Scientist: The surface in question is a patch of helices and a connecting loop on acyl-CoA-binding protein from Cytophagia, and the binder covering it is a nanobody, numbered sequentially along its chain.

The target is: MSLQDTFENAVKSAHSLNDRPSNDNLLKMYGLYKQATEGDNNEEPPGGFDFKAAAKHNAWKKLEGTSKEDAMTQYIDLIEQLKSA

The starting nanobody is: QVQLQESGGGLVQAGGSLRLSCAASGISFNSLALAWYRQTPGKQRERIAIINSEGKAKYVDSVKGRFTISRDDAKNTMYLQMNSLIPEDTAVYYCNLRRISAGSVTEFWGRGTQVTVSS

This is the structural model for those sequences.
């Protein structure tokens, strides 16, 4: 099973986790997913007082320089931790 | 607009069985976590069974071995088979759909169906 296949299976598993993840883990999942699928965050920071959008933007931005393959691996590891918790 | 319809509730004698159904429109069950909750007056709503998109189920101890959650994604319906019912199972039963996506959680709830178990 390829890294890409394993990553895609982890994404499917993440959608229906039995236990609701913490807000911190939801942000990690978002950032790692975006880095794994789109690479570095080149988007403008969100303006105004939208703290949730800012948190999502920052969760992705802080992964700058992480390869897509490394982000996939980190995402897979995170989902396995959340499934076994 | 998502709509959930529970059915199969009612009055049953202790030791009996019921099968609850929850049919959904406006949303596909694919990739969702599906759950049954119940609530008695004066208590908080309790999740009693959950099933993920891979078909793995979890139960609270009070219903293990007596209740079985299942899903039929082709019919957009989930079920709760309730065997060996006892008066303590008397409650309003709610279906719940949950999706974790894009760093967020979205939930949908049915209106509930009453189950009454007489001694």

Colleague: The structures and binding outcomes here are computational predictions, not measurements, so experiments might show something different.

Scientist: What does the binder mutation Ile50→Leu do in CDR2?

Colleague: It is inferior by the score, so the starting nanobody remains the working design. Neither version can be placed reliably on the target, leaving no contacts to explain why.

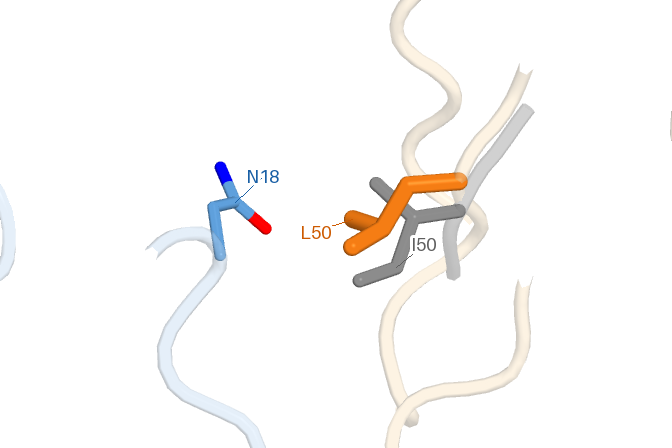
Ile50→Leu near target Asn18, with the old side chain gray, the new one orange and target residues blue. Each close-up shows one of several predicted models, with close polar atoms joined by dashes; the text goes by what most predictions agree on, which may be fewer bonds.

Scientist: And Val105→Asn in CDR3?

Colleague: It is predicted to diminish binding and is dropped. The placement is still too uncertain to suggest a cause.

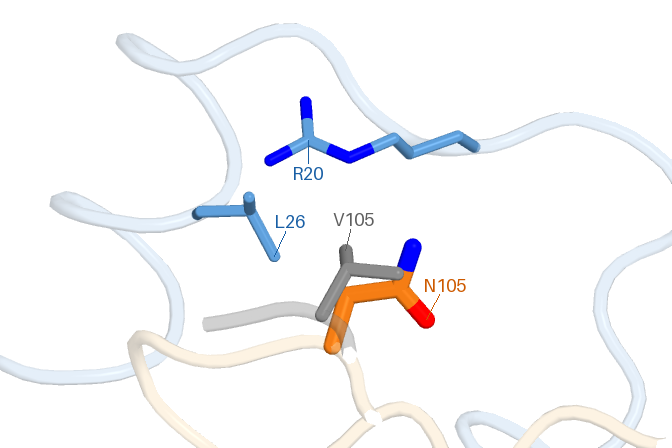
Val105→Asn with target Arg20 and Leu26.

Scientist: What about Asn52→Asp/Ser101→His, in CDR2 and CDR3?

Colleague: Predicted binding is about the same, again without a dependable pose. The working design stays.

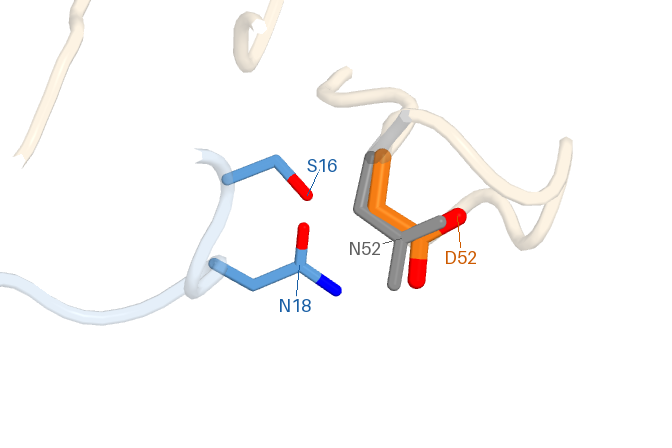
Asn52→Asp with target Ser16 and Asn18.

Scientist: How does Phe29→Asp fare in CDR1?

Colleague: It is far superior by the score and becomes the working design. The nanobody now has a credible pose, yet Asp29 makes no consistent contact with the target. Replacing an aromatic ring with a small charged group may favor a different loop shape, but that is inference.

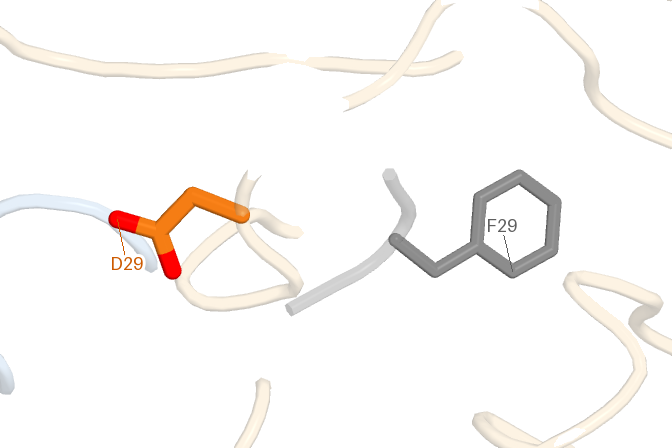
Phe29→Asp, with the earlier binder overlaid on the new pose and no target residue near enough to draw.

Scientist: From there, what of Leu32→Ala/Lys58→Gly, in CDR1 and CDR2?

Colleague: This is expected to be a weaker binder and is discarded. Either residue at 32 only grazes target His15 and Ser16. Glycine removes Lys58's salt bridge to target Asp19, and binder Asn52 loses its backbone hydrogen bond to target Asn18. Those losses are plausible causes, though the trial does not separate the mutations.

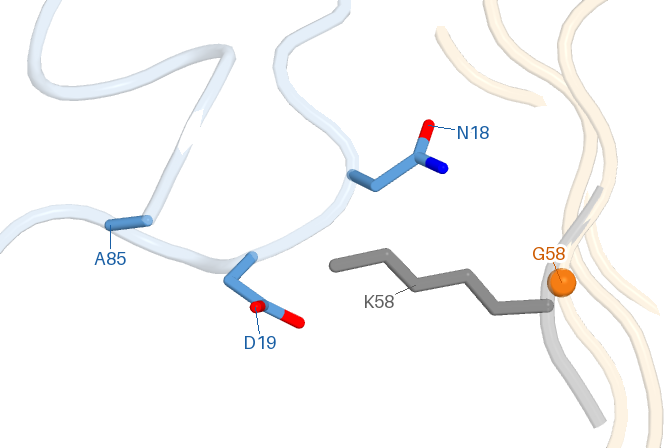
Lys58→Gly with target Asn18, Asp19 and Ala85.

Scientist: And Ser31→Ala/Asn52→Thr, in the same loops?

Colleague: The pair is inferior by the score and is not kept. Ala31 rests against target His15 as serine does. Asn52, however, fits against target Ser16 and Asn18, with a backbone hydrogen bond to the latter, whereas threonine hardly reaches them. Its shorter, branched side chain may fit this site poorly.

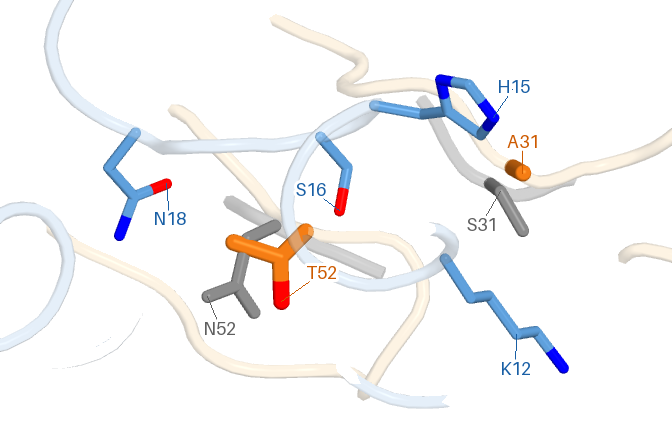
Ser31→Ala/Asn52→Thr with target Lys12, His15, Ser16 and Asn18.

Scientist: What happens with Ser53→Ala/Ser104→Asp, in CDR2 and CDR3?

Colleague: They are predicted to boost binding, and both carry forward. Ala53 gives up serine's side-chain hydrogen bond to target Ser16 but keeps the backbone one. At 104, a hydrogen bond to target Lys52 gives way to salt bridges with target Lys52 and Lys56. Matching those positive charges probably helps, although neither mutation is tested alone.

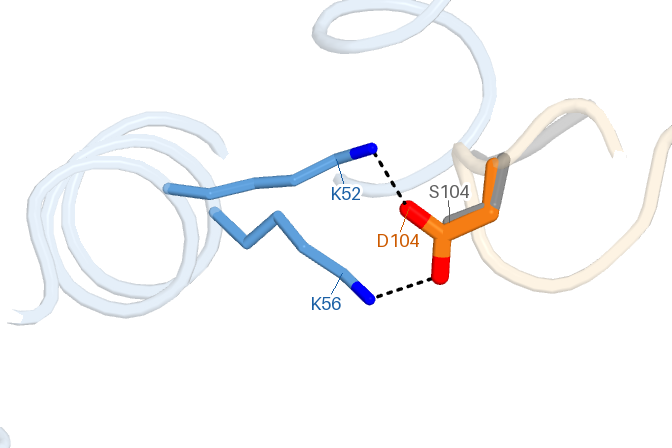
Ser104→Asp with target Lys52 and Lys56.

Scientist: How about Ala102→Leu in CDR3?

Colleague: It is expected to make a stronger binder and joins the working design. The backbone hydrogen bond to target Lys56 persists, and leucine also nestles against target Tyr30 and Tyr33. The larger hydrophobic side chain likely covers aromatic surface that alanine cannot reach.

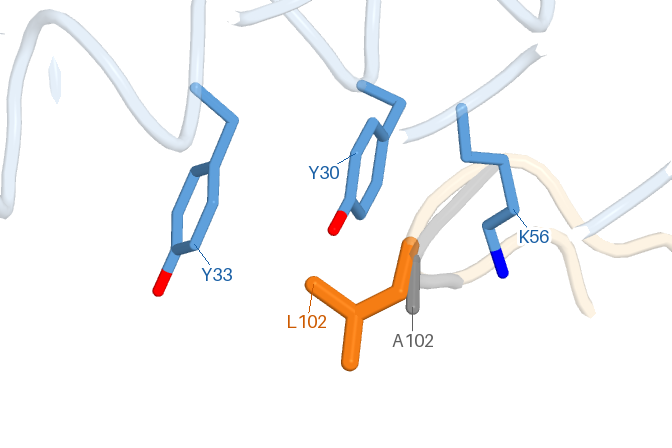
Ala102→Leu with target Tyr30, Tyr33 and Lys56.

Scientist: What does Asp104→Lys do in that loop?

Colleague: It is predicted to diminish binding, so aspartate stays. The salt bridges to target Lys52 and Lys56 vanish, and the new lysine finds no lasting partner. Serine, aspartate and lysine together suggest that this position prefers negative charge.

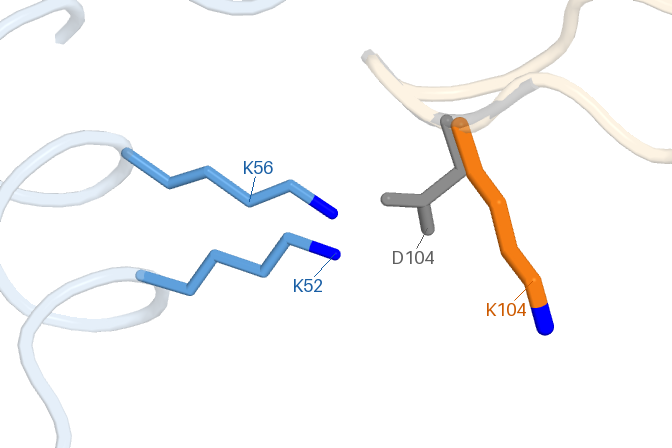
Asp104→Lys with target Lys52 and Lys56.

Scientist: And Leu32→Met in CDR1?

Colleague: It is about level by the score, and leucine is retained. Both side chains merely brush target His15 and Ser16, so there seems little to gain or lose.

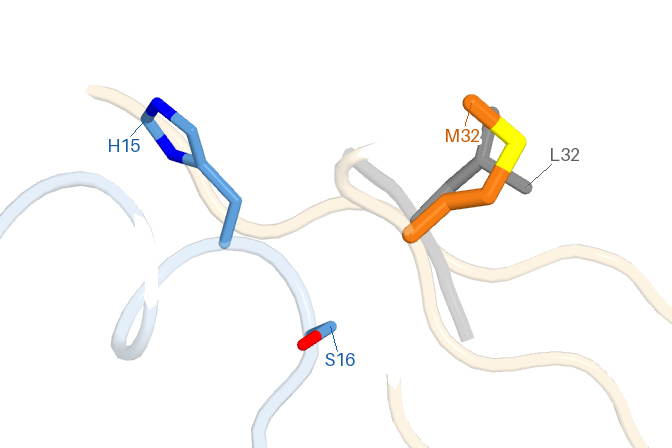
Leu32→Met with target His15 and Ser16.

Scientist: What comes of Asn52→Pro/Asp104→Tyr, in CDR2 and CDR3?

Colleague: The variant is expected to be a much weaker binder and is rejected. In the working design, Asn52 lies against target Ser16 and Asn18 while Asp104 pairs with the target lysines; the variant has no reliable placement. Proline restricts the backbone and tyrosine removes a charge, so either could be responsible.

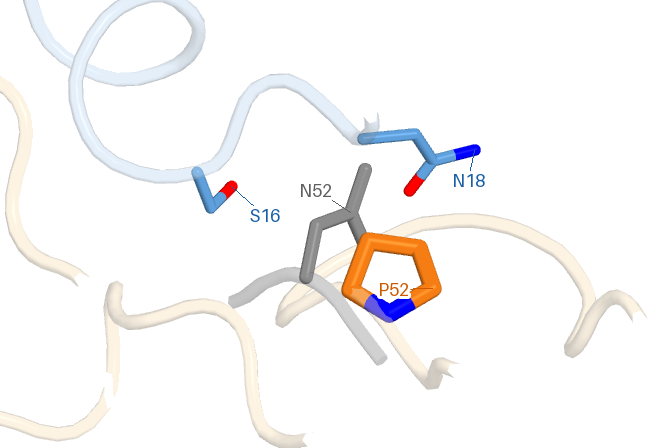
Asn52→Pro with target Ser16 and Asn18.

Scientist: And Arg98→Met/Gly103→Phe, both in CDR3?

Colleague: That is far inferior by the score and is dropped, with the pose again uncertain. Arg98 hydrogen-bonds to the backbone of target Leu17 and Asn18 and leans on target Arg20. Methionine's side chain cannot donate such bonds. Gly103 skims target Leu26, Tyr30, Lys52 and Lys56, where a bulky ring might not fit.

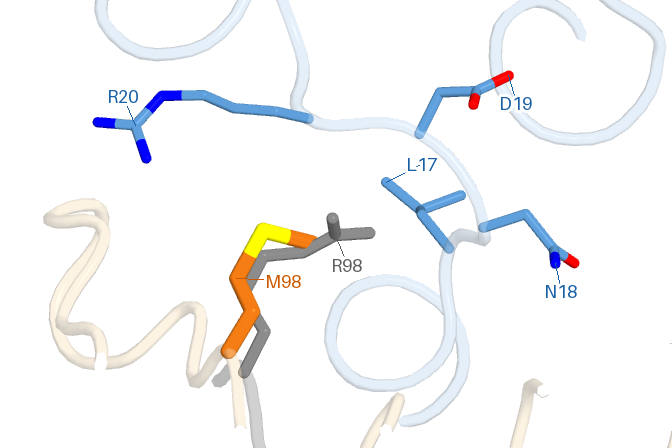
Arg98→Met with target Leu17, Asn18, Asp19 and Arg20.

Scientist: What about Leu34→Met/Ser101→Glu, in CDR1 and CDR3?

Colleague: The result is superior by the score and becomes the working design. Neither residue at 34 steadily touches the target. Glu101 sits against target His15, which serine only grazes, although binder Ile100 loses a backbone hydrogen bond to that histidine. The closer packing may outweigh the loss, or Met34 may help indirectly.

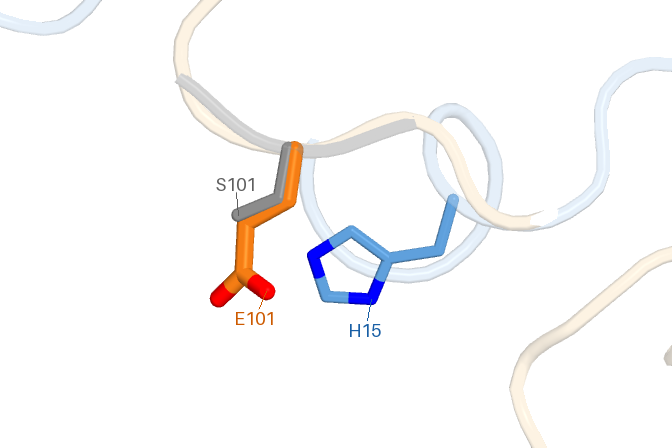
Ser101→Glu with target His15.

Scientist: How does Glu101→Asn/Leu102→Asn fare in CDR3?

Colleague: It is predicted to diminish binding, and neither mutation is kept. Asn101 has little contact with target His15. Asn102 still meets target Tyr30 and Tyr33 but lacks the backbone hydrogen bond to target Lys56, and its polar amide probably suits the rings less well. Binder Ile100 regains its lost bond, evidently without making up the difference.

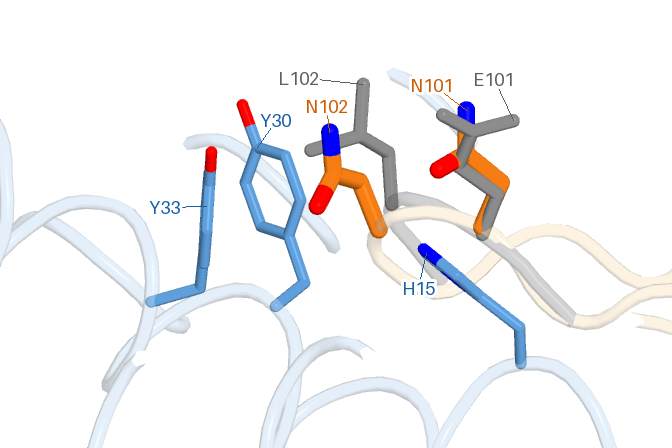
Glu101→Asn/Leu102→Asn with target His15, Tyr30 and Tyr33.

Scientist: And Arg98→Lys/Val105→Glu, also in CDR3?

Colleague: A much weaker binder is expected, so the working design stands. The variant has no trustworthy pose. Lysine keeps the charge but may not reproduce arginine's hydrogen bonds to the target backbone. Glutamate puts a charge where Val105 packs against target Arg20 and the hydrophobic Leu26. Either or both could matter.

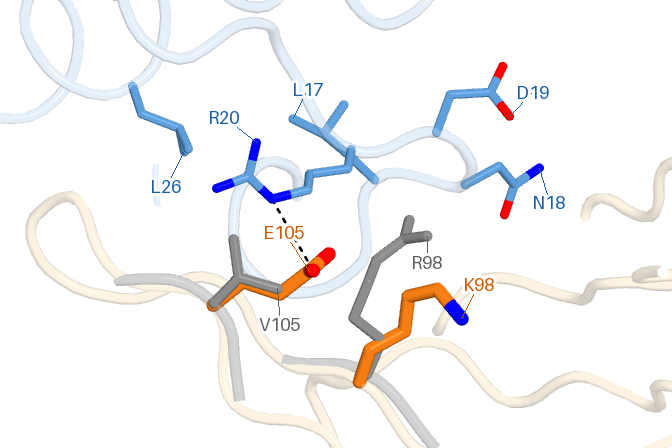
Arg98→Lys/Val105→Glu with target Leu17, Asn18, Asp19, Arg20 and Leu26.

Scientist: What does the binder's Lys56→Val/Arg99→Asn do, in CDR2 and CDR3?

Colleague: It is predicted to diminish binding sharply and is set aside. Val56 preserves the backbone hydrogen bond to target Asn18. Arg99 both hydrogen-bonds to and packs against target His15, which asparagine scarcely touches, and binder Arg98 also loses its packing on target Arg20. That points toward position 99 without clearing the other mutation.

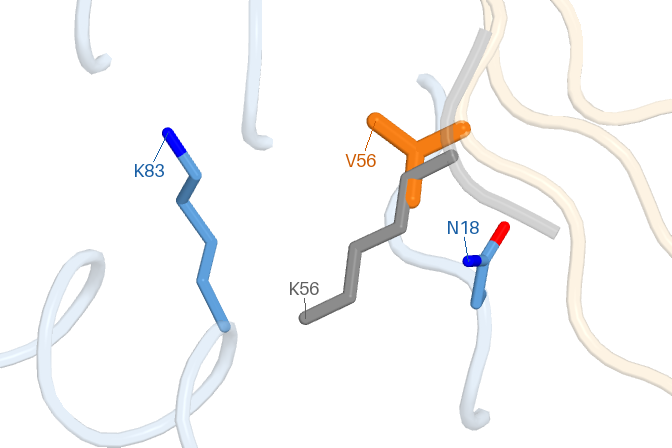
Binder Lys56→Val with target Asn18 and Lys83.

Scientist: Which design is best overall?

Colleague: The one carrying Phe29→Asp/Leu34→Met/Ser53→Ala/Ser101→Glu/Ala102→Leu/Ser104→Asp. It is far superior to the start by the score, and its interface is confidently predicted.

Its sequence is: QVQLQESGGGLVQAGGSLRLSCAASGISDNSLAMAWYRQTPGKQRERIAIINAEGKAKYVDSVKGRFTISRDDAKNTMYLQMNSLIPEDTAVYYCNLRRIELGDVTEFWGRGTQVTVSS

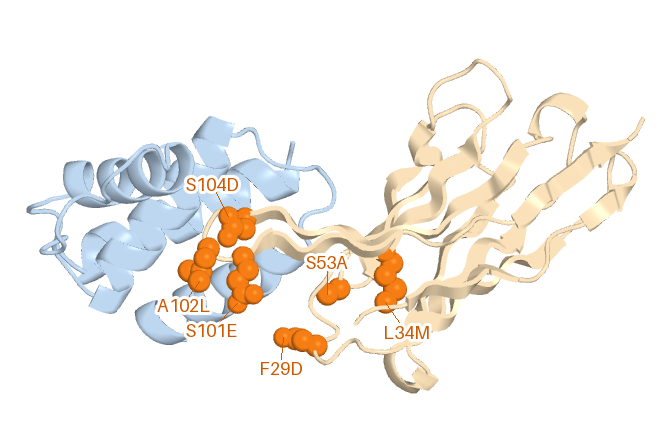
The whole final complex, with the target pale blue, the binder pale orange and side chains that differ from the start as orange spheres.

Scientist: So what does this target want from a binder?

Colleague: The predictions favor a polar grip on the target stretch from His15 to Arg20. Binder Arg98 bonds to its backbone, Arg99, Ile100 and Glu101 surround its histidine, and Asn52 fits against its Ser16 and Asn18. Binder Lys58 and framework Arg47 pair with target Asp19, while binder Glu54 reaches target Lys83.

Along the helices, the model prefers a hydrophobic leucine at 102 for the target tyrosines, an acid at 104 for the target lysines, and nonpolar Val105 beside target Leu26. It also strongly favors aspartate over phenylalanine at binder position 29, although that residue has no lasting partner on the target.

The predictions argue against positive charge at 104. Less certainly, because these mutations come in pairs, they also discourage replacing Arg98 or Arg99, removing Lys58, or putting threonine or proline at 52, asparagine at 102, bulk at 103 or an acid at 105.